Nanobody variants against a GYD domain-containing protein

Target, a GYD domain-containing protein: MKFIVRLTHSPDNCWARPENQEKATEFQQRLENVDEELGVTVHSAFVAPNEHTFYLVLDAESFEGVVGLLGPPVLEDHEADITPVMSIVGAMDVIGIE

Starting nanobody, numbered sequentially along the chain: EVQLLESGGGEVQPGGSLRLSCAASGFTISDYLTSWYRQAPGKQREWVSVILPGGKIQYAESVKGRFTISRDNAKNTLYLQMSSLRAEDTAVYYCAKFPPVGPGSFRAEYIYWGQGTLVTVKP

Backbone model:
Amino acid sequence: MKFIVRLTHSPDNCWARPENQEKATEFQQRLENVDEELGVTVHSAFVAPNEHTFYLVLDAESFEGVVGLLGPPVLEDHEADITPVMSIVGAMDVIGIE
Amino acid sequence: EVQLLESGGGEVQPGGSLRLSCAASGFTISDYLTSWYRQAPGKQREWVSVILPGGKIQYAESVKGRFTISRDNAKNTLYLQMSSLRAEDTAVYYCAKFPPVGPGSFRAEYIYWGQGTLVTVKP
């Protein structure tokens, strides 16, 4: 199952600030070294720094796995939009377009 | 009304152990992401450990192998067993209840915090 995750923080909670560098480093490490028990694969991770927003494209076996990847530090500092998605090609197959 | 009451803090020598408890009321602890945090004087609040509704557990790197999070669903209580304590573990420890995290949006303002319990590891 595929998810798009949008993580938005206020400028006051910006992880580019020096006091938040440890949080940013830990998040990068979580994305690079996903716990296998979570059942999550990170396809892509992007930042839109002028919008204070991260975008993740994930494959996950469960929604709880997605939440486990993000974890309390990310969820504490960000508004998270977690959207289940499918490819456009896959959606066409479900509705039977030849 | 959601309430979280931490207890079990105190003074301990380096290498010692303490068990913290967080008695929850107003919600069923196993239905939510619940977590331990800590805050040392003059520092930002720091994540320590989490247990997910399904029972999956995560630790901050600084406490792995020394701390154990658990919960007792019958007592509606979250625990943190701390061992091999060091001076840098000195902090006020808080438990936290996160809002339901499902498809859609999540906002941090819906996190409930306890009042905290002080852990002091003597130098």

All structures and binding outcomes described here are computed predictions, not measurements.

1. What is the effect of S35→Q/V101→M on the nanobody's binding to the target? Result: Negative, by prediction, so the starting design remains the running best. In that design, binder S35 in CDR1 grazes target P72, and V101 in CDR3 rests against the target's hydrophobic F63 and V67. The longer replacements may crowd these sites, but the mutant cannot be placed reliably on the target, and neither substitution can be singled out.

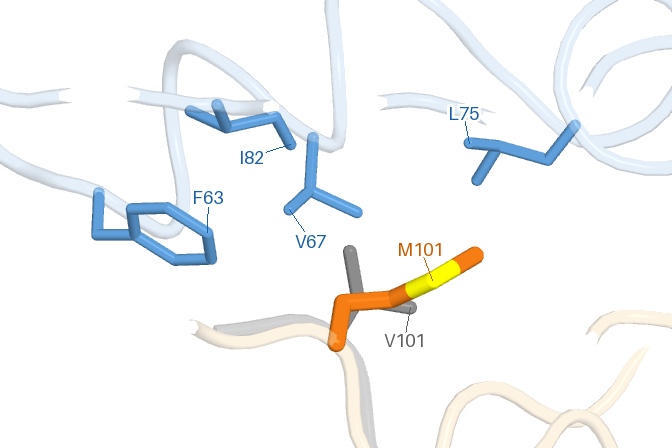
V101→M is overlaid on the earlier pose, with the old side chain gray, the new one orange and target F63, V67, L75 and I82 blue. Here and below, any dashes link polar atoms that lie close in one sampled model; only those that persist from model to model count as bonds in the text.

2. Could L52→K cost the binder some of its grip? Result: Yes, the predicted grip loosens, and leucine stays. Binder L52 in CDR2 lies against target E64. Lysine might seem a natural partner for that glutamate, but the mutant has no dependable bound structure, which suggests that leucine's nonpolar bulk is more useful here than an opposite charge.

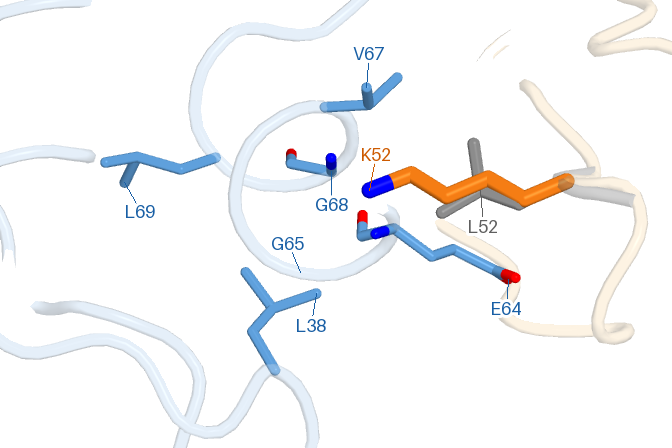
L52→K is overlaid on the earlier pose near target L38, E64, V67 and G68.

3. Does L33→F/P103→R improve complementarity at the interface? Result: No, modelled binding worsens, and the pair is dropped. Binder L33 in CDR1 lightly brushes target V67, P72 and L75, while P103 in CDR3 nestles against target F63 and P84. A larger ring or a charged chain could disturb these nonpolar patches, though the mutant's placement is too uncertain to tell.

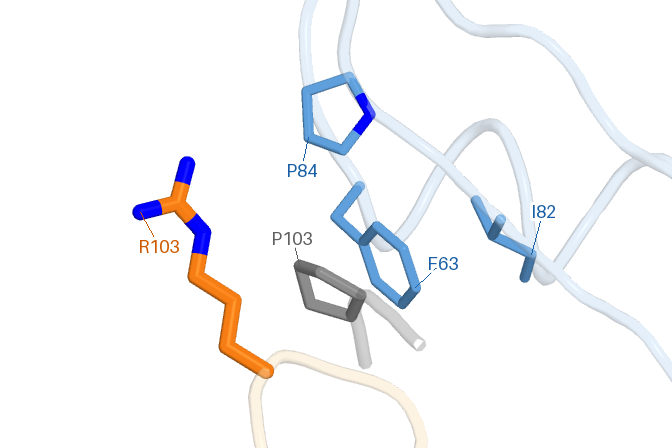
P103→R is overlaid on the earlier pose beside target F63, I82 and P84.

4. How does I57→A/F106→Y affect binding? Result: The predicted effect is strongly positive, and this mutant becomes the running best. Binder F106 in CDR3 sits against target L75 and A80 and forms a backbone hydrogen bond with A80, a strand residue. Tyrosine keeps all of this and adds a hydrogen bond to the backbone of target L75, presumably through its hydroxyl. Elsewhere, binder L33 settles against target V67 and binder F98 against target E76, while binder R107 leaves target E79. Binder position 57 makes no lasting contact in either form, so tyrosine is the likelier cause, although it is not tested alone.

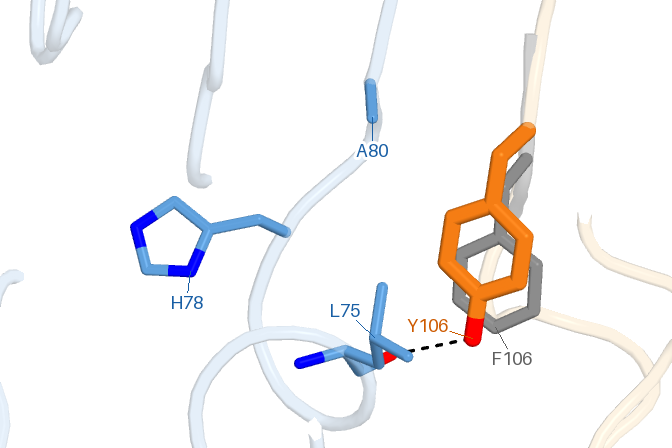
F106→Y is shown with target L75, H78 and A80.

5. Could Y106→M/A108→Y weaken the binder's hold? Result: Yes, the computed hold weakens, and neither is kept. Methionine touches target A80 and I82 but lacks Y106's hydrogen bonds to the target backbone. The tyrosine at binder position 108 leans on target E79, and binder S105 loses its hydrogen bond to target D81. The new packing apparently cannot replace the bonds that align CDR3 with the target strand.

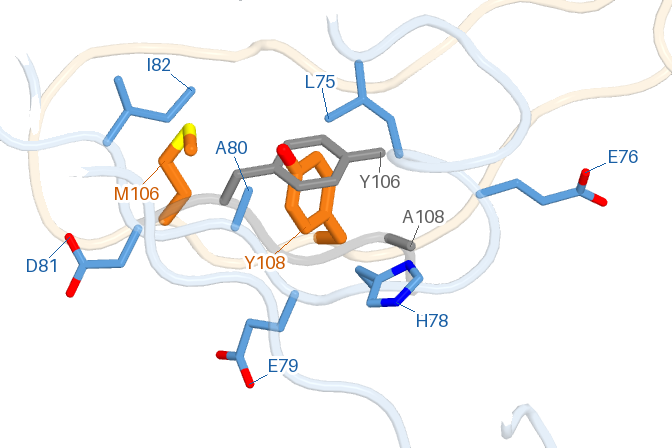
Y106→M/A108→Y is shown with target L75, E79, A80, D81 and I82.

6. Does F98→V/S105→D give a better fit to the target? Result: No, predicted binding is far worse, and the running best stands. In CDR3, binder F98 spans target P72, L75 and E76, and S105 hydrogen-bonds to target D81. No trustworthy bound arrangement emerges for the mutant. Valine may be too short to cover the ring's patch, and aspartate may repel target D81.

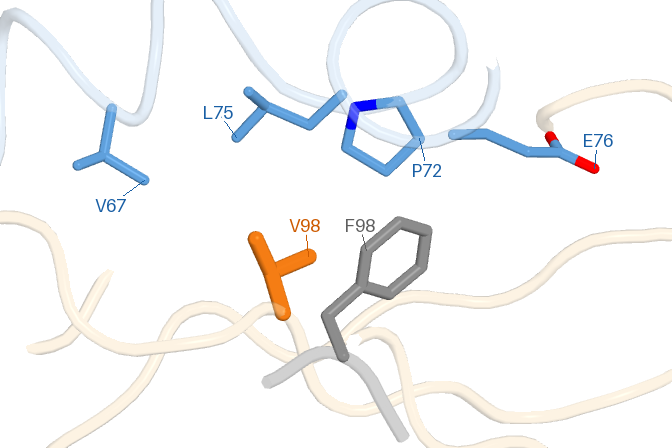
F98→V is shown with target V67, P72, L75 and E76.

7. What does K56→R do to binding? Result: Neutral, as modelled, so it is not adopted. Binder K56 in CDR2 forms salt bridges with target D35 and E37 and touches target L38. Arginine keeps the E37 bridge and L38 contact and bonds to the E37 backbone, but gives up D35. Changes elsewhere also seem to balance: binder R107 gains a salt bridge to target E79, while binder Y37, L52 and W113 lose some packing.

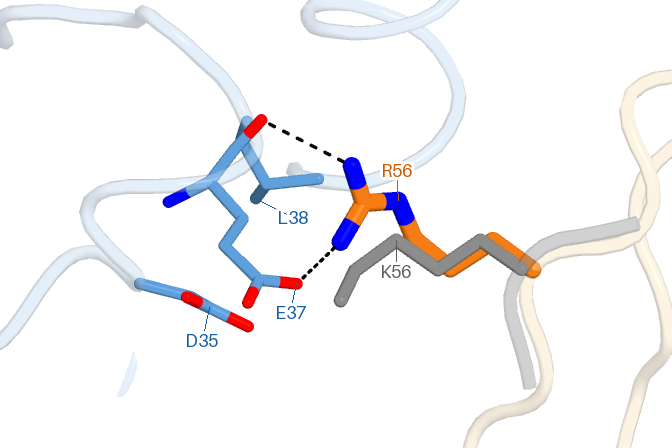
K56→R is shown with target D35, E37 and L38.

8. Might L52→I/P53→S loosen the binder's grip? Result: Yes, the grip is expected to loosen, and both are set aside. Binder L52 lies against target E64 and G68, whereas isoleucine retains only G68. Serine hydrogen-bonds to target E64, which binder P53 only skims. Binder Y37 and W113 also lose packing against target P72 and E76, respectively. The new bond may not repay the lost packing or the loss of proline's rigidity.

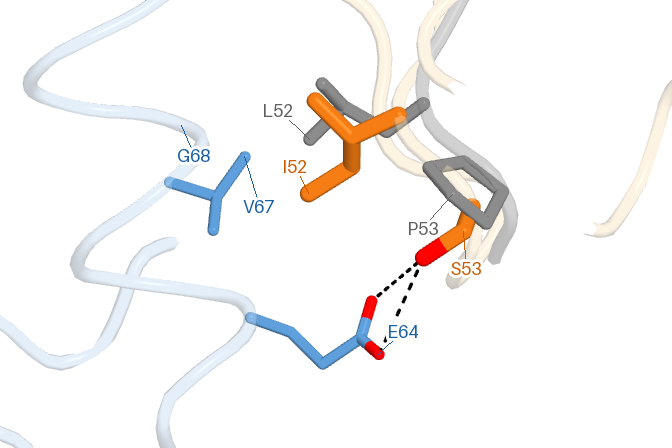
L52→I/P53→S is shown with target E64, V67 and G68.

9. Does F98→R/Y106→I make the two surfaces more complementary? Result: No, computed binding worsens sharply, and the running best is unchanged. The binder's F98 and Y106 rings both meet target L75, and Y106 also bonds to the target backbone. The mutant's position is unresolved, but a charge beside the nonpolar P72 and L75 of the target and the loss of tyrosine's ring and hydroxyl are both plausible costs.

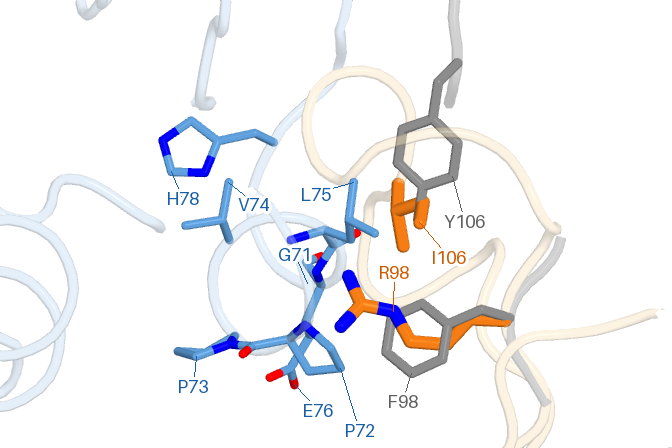
F98→R/Y106→I is overlaid on the earlier pose near target P72, L75, E76 and H78.

10. What effect does S105→I/Y106→E have on binding? Result: A strongly negative one is predicted, and the pair is discarded. These substitutions remove the side chains that hydrogen-bond to target D81 and the backbone of target L75. Glutamate also brings negative charge toward a strand that already carries target E79 and D81. Repulsion is only an inference, since the mutant yields no reliable complex.

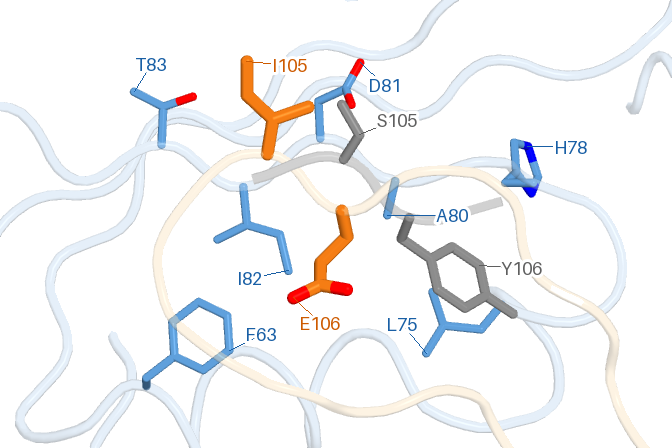
S105→I/Y106→E is shown with target L75, H78, A80, D81 and I82.

11. Could K56→L cost the binder some of its hold? Result: No, the predicted hold tightens, making this the running best. Leucine gives up lysine's salt bridges to target D35 and E37 and simply rests against E37. Nearby, binder Q58 switches its hydrogen bond from the backbone of target G68 to target D35 and meets target L38, while binder R107 gains a salt bridge to target E79. Exposed salt bridges often contribute little because water competes for the charges, which may be why this rearrangement comes out ahead.

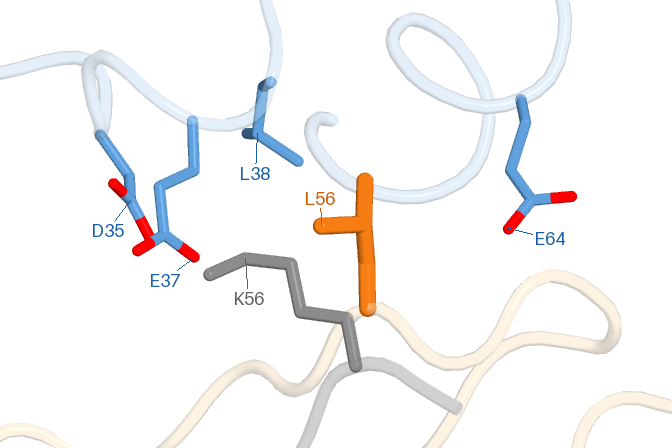
K56→L is shown with target D35, E37, L38 and E64.

12. Does A57→M/F98→N improve the fit at the interface? Result: No, modelled binding is much worse, and neither is carried forward. Methionine only grazes target D35, from a position with no steady contact before. The small, polar asparagine scarcely reaches target P72, where phenylalanine covers P72, L75 and E76. Binder Y106 also loses its bond to the backbone of target L75, and binder Y37 its packing with target P72, suggesting that the ring supports its neighbours.

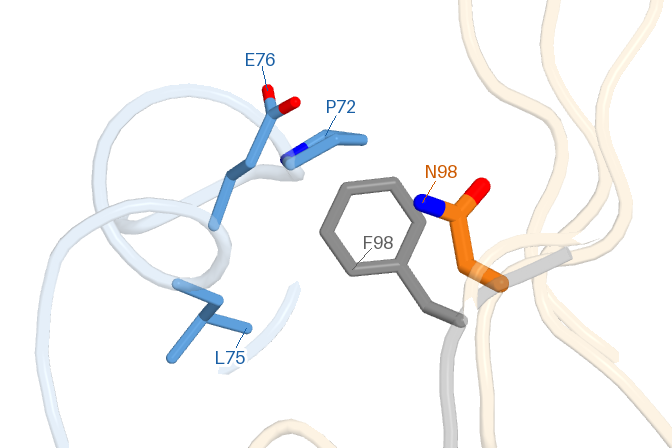
F98→N is shown with target P72, L75 and E76.

13. What is the effect of F98→M on binding? Result: Strongly negative in the prediction, so phenylalanine stays. Methionine keeps contact with target P72 but not L75 or E76, and binder Y106 again loses its bond to the backbone of target L75. This substitution isolates binder position 98 and implies that being hydrophobic is not enough: the broad, flat ring seems to matter.

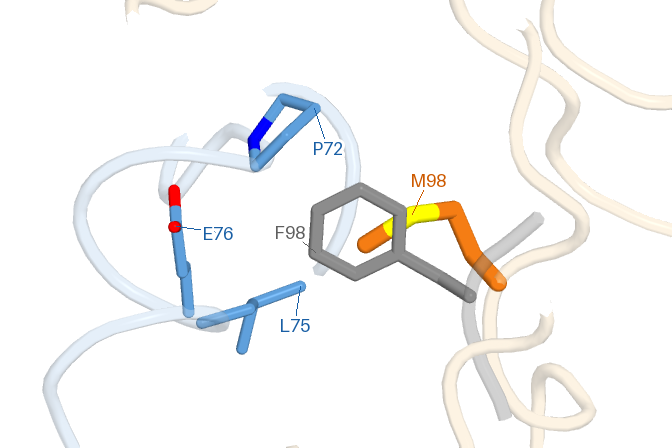
F98→M is shown with target P72, L75 and E76.

14. Could G102→T/A108→P loosen the grip on the target? Result: No, the computed grip tightens, and this mutant becomes the running best. Binder A108 only brushes target L75, E76 and H78, whereas proline fits against E76, H78 and E79. Binder position 102 stays at the fringe of target F63 as either glycine or threonine. Proline's added contact is the visible gain, but both substitutions could stiffen CDR3, so neither gets sole credit.

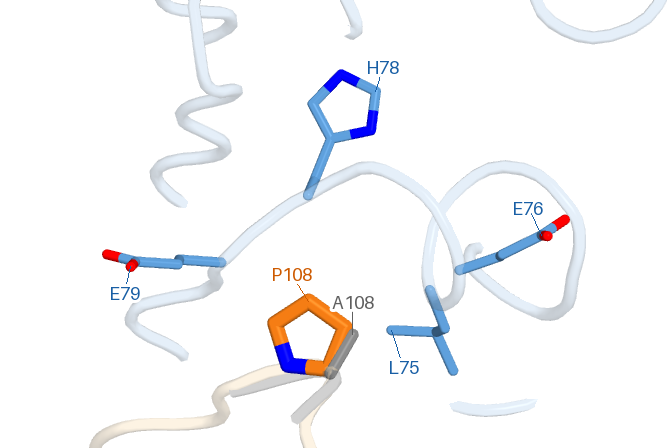
A108→P is shown with target L75, E76, H78 and E79.

15. Does S35→R/L52→K improve complementarity with the target? Result: No, predicted binding falls steeply, and the running best holds. A bulky arginine replaces the binder's small serine beside target P72, and lysine replaces the leucine lying along target E64 and G68. The mutant cannot be positioned with confidence. L52→K is already unfavorable alone in mutant 2, and arginine may add crowding.

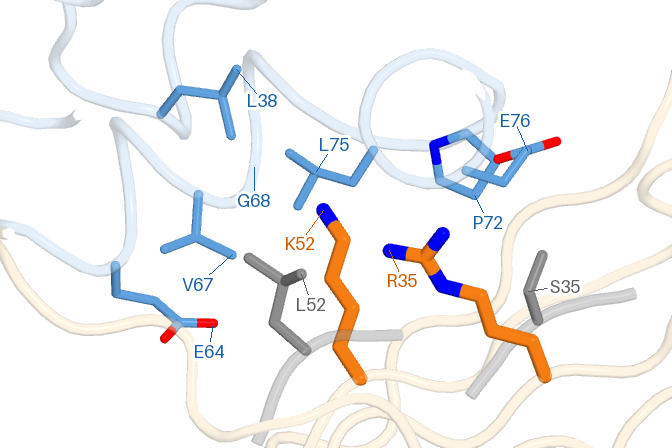
S35→R/L52→K is shown with target E64, G68, P72 and E76.

16. How does Y59→H/Y106→L affect binding? Result: The modelled effect is strongly negative, and the pair is not kept. Binder position 59 has no persistent target contact before or after. Leucine at 106 keeps the packing and backbone bond with target A80 but loses tyrosine's packing and hydrogen bond with target L75. Binder L33, W47 and P108 also lose contact with target V67, R30 and E76, respectively. Losing Y106 is the likelier cause, though an indirect effect of H59 remains possible.

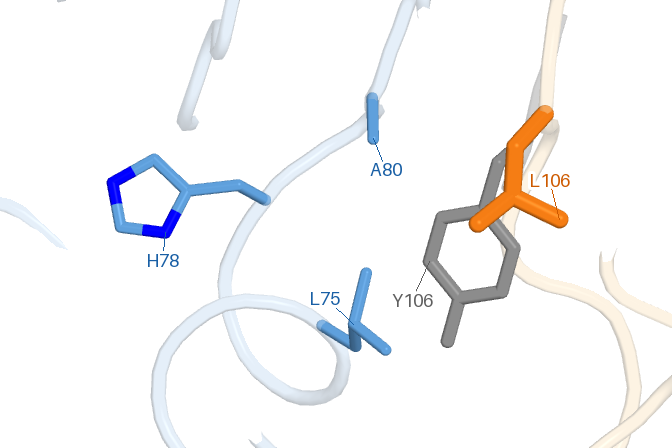
Y106→L is shown with target L75, H78 and A80.

The best design overall is mutant 14, which carries K56→L/I57→A/G102→T/F106→Y/A108→P. It is predicted to bind far better than the start, and its interface is modelled with confidence.

Final sequence: EVQLLESGGGEVQPGGSLRLSCAASGFTISDYLTSWYRQAPGKQREWVSVILPGGLAQYAESVKGRFTISRDNAKNTLYLQMSSLRAEDTAVYYCAKFPPVTPGSYRPEYIYWGQGTLVTVKP

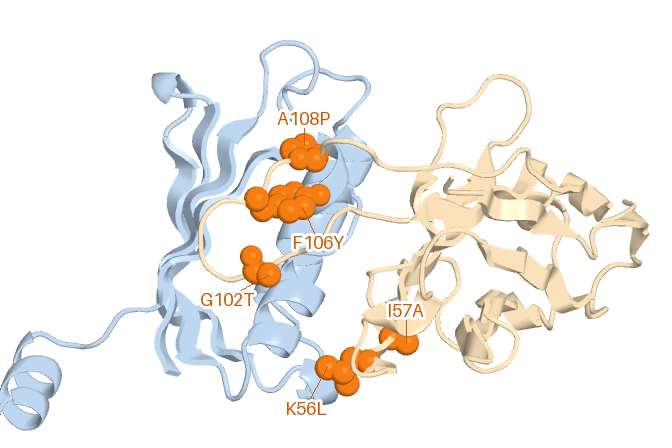
The whole final complex is shown with the target pale blue, the binder pale orange and the side chains that differ from the start as orange spheres.

What does this target want from a binder? The predictions favor aromatic CDR3 side chains around target L75: F98 to cover target P72, L75 and E76, and Y106 to combine ring packing with hydrogen bonds to the target backbone. Binder G104, S105, Y106 and R107 follow the target strand, pairing with I82, D81, A80 and E79, respectively. Binder V101 and P103 supply compact nonpolar contacts, and T102 and P108 are favored as a pair.

In CDR2, the predictions favor leucine at 52 against target E64 and G68, and leucine over a positive charge at 56, with binder Q58 bonding to target D35. Framework residues Y37, W47 and W113 add aromatic contacts around target P72 and E76, although no mutant tests them.

The predictions argue against replacing the binder's rings at 98 and 106, and against lysine at 52 despite the acidic target residue nearby. Larger side chains at 35 and replacements for S105 also look unfavorable, with less certainty because they appear only alongside other substitutions.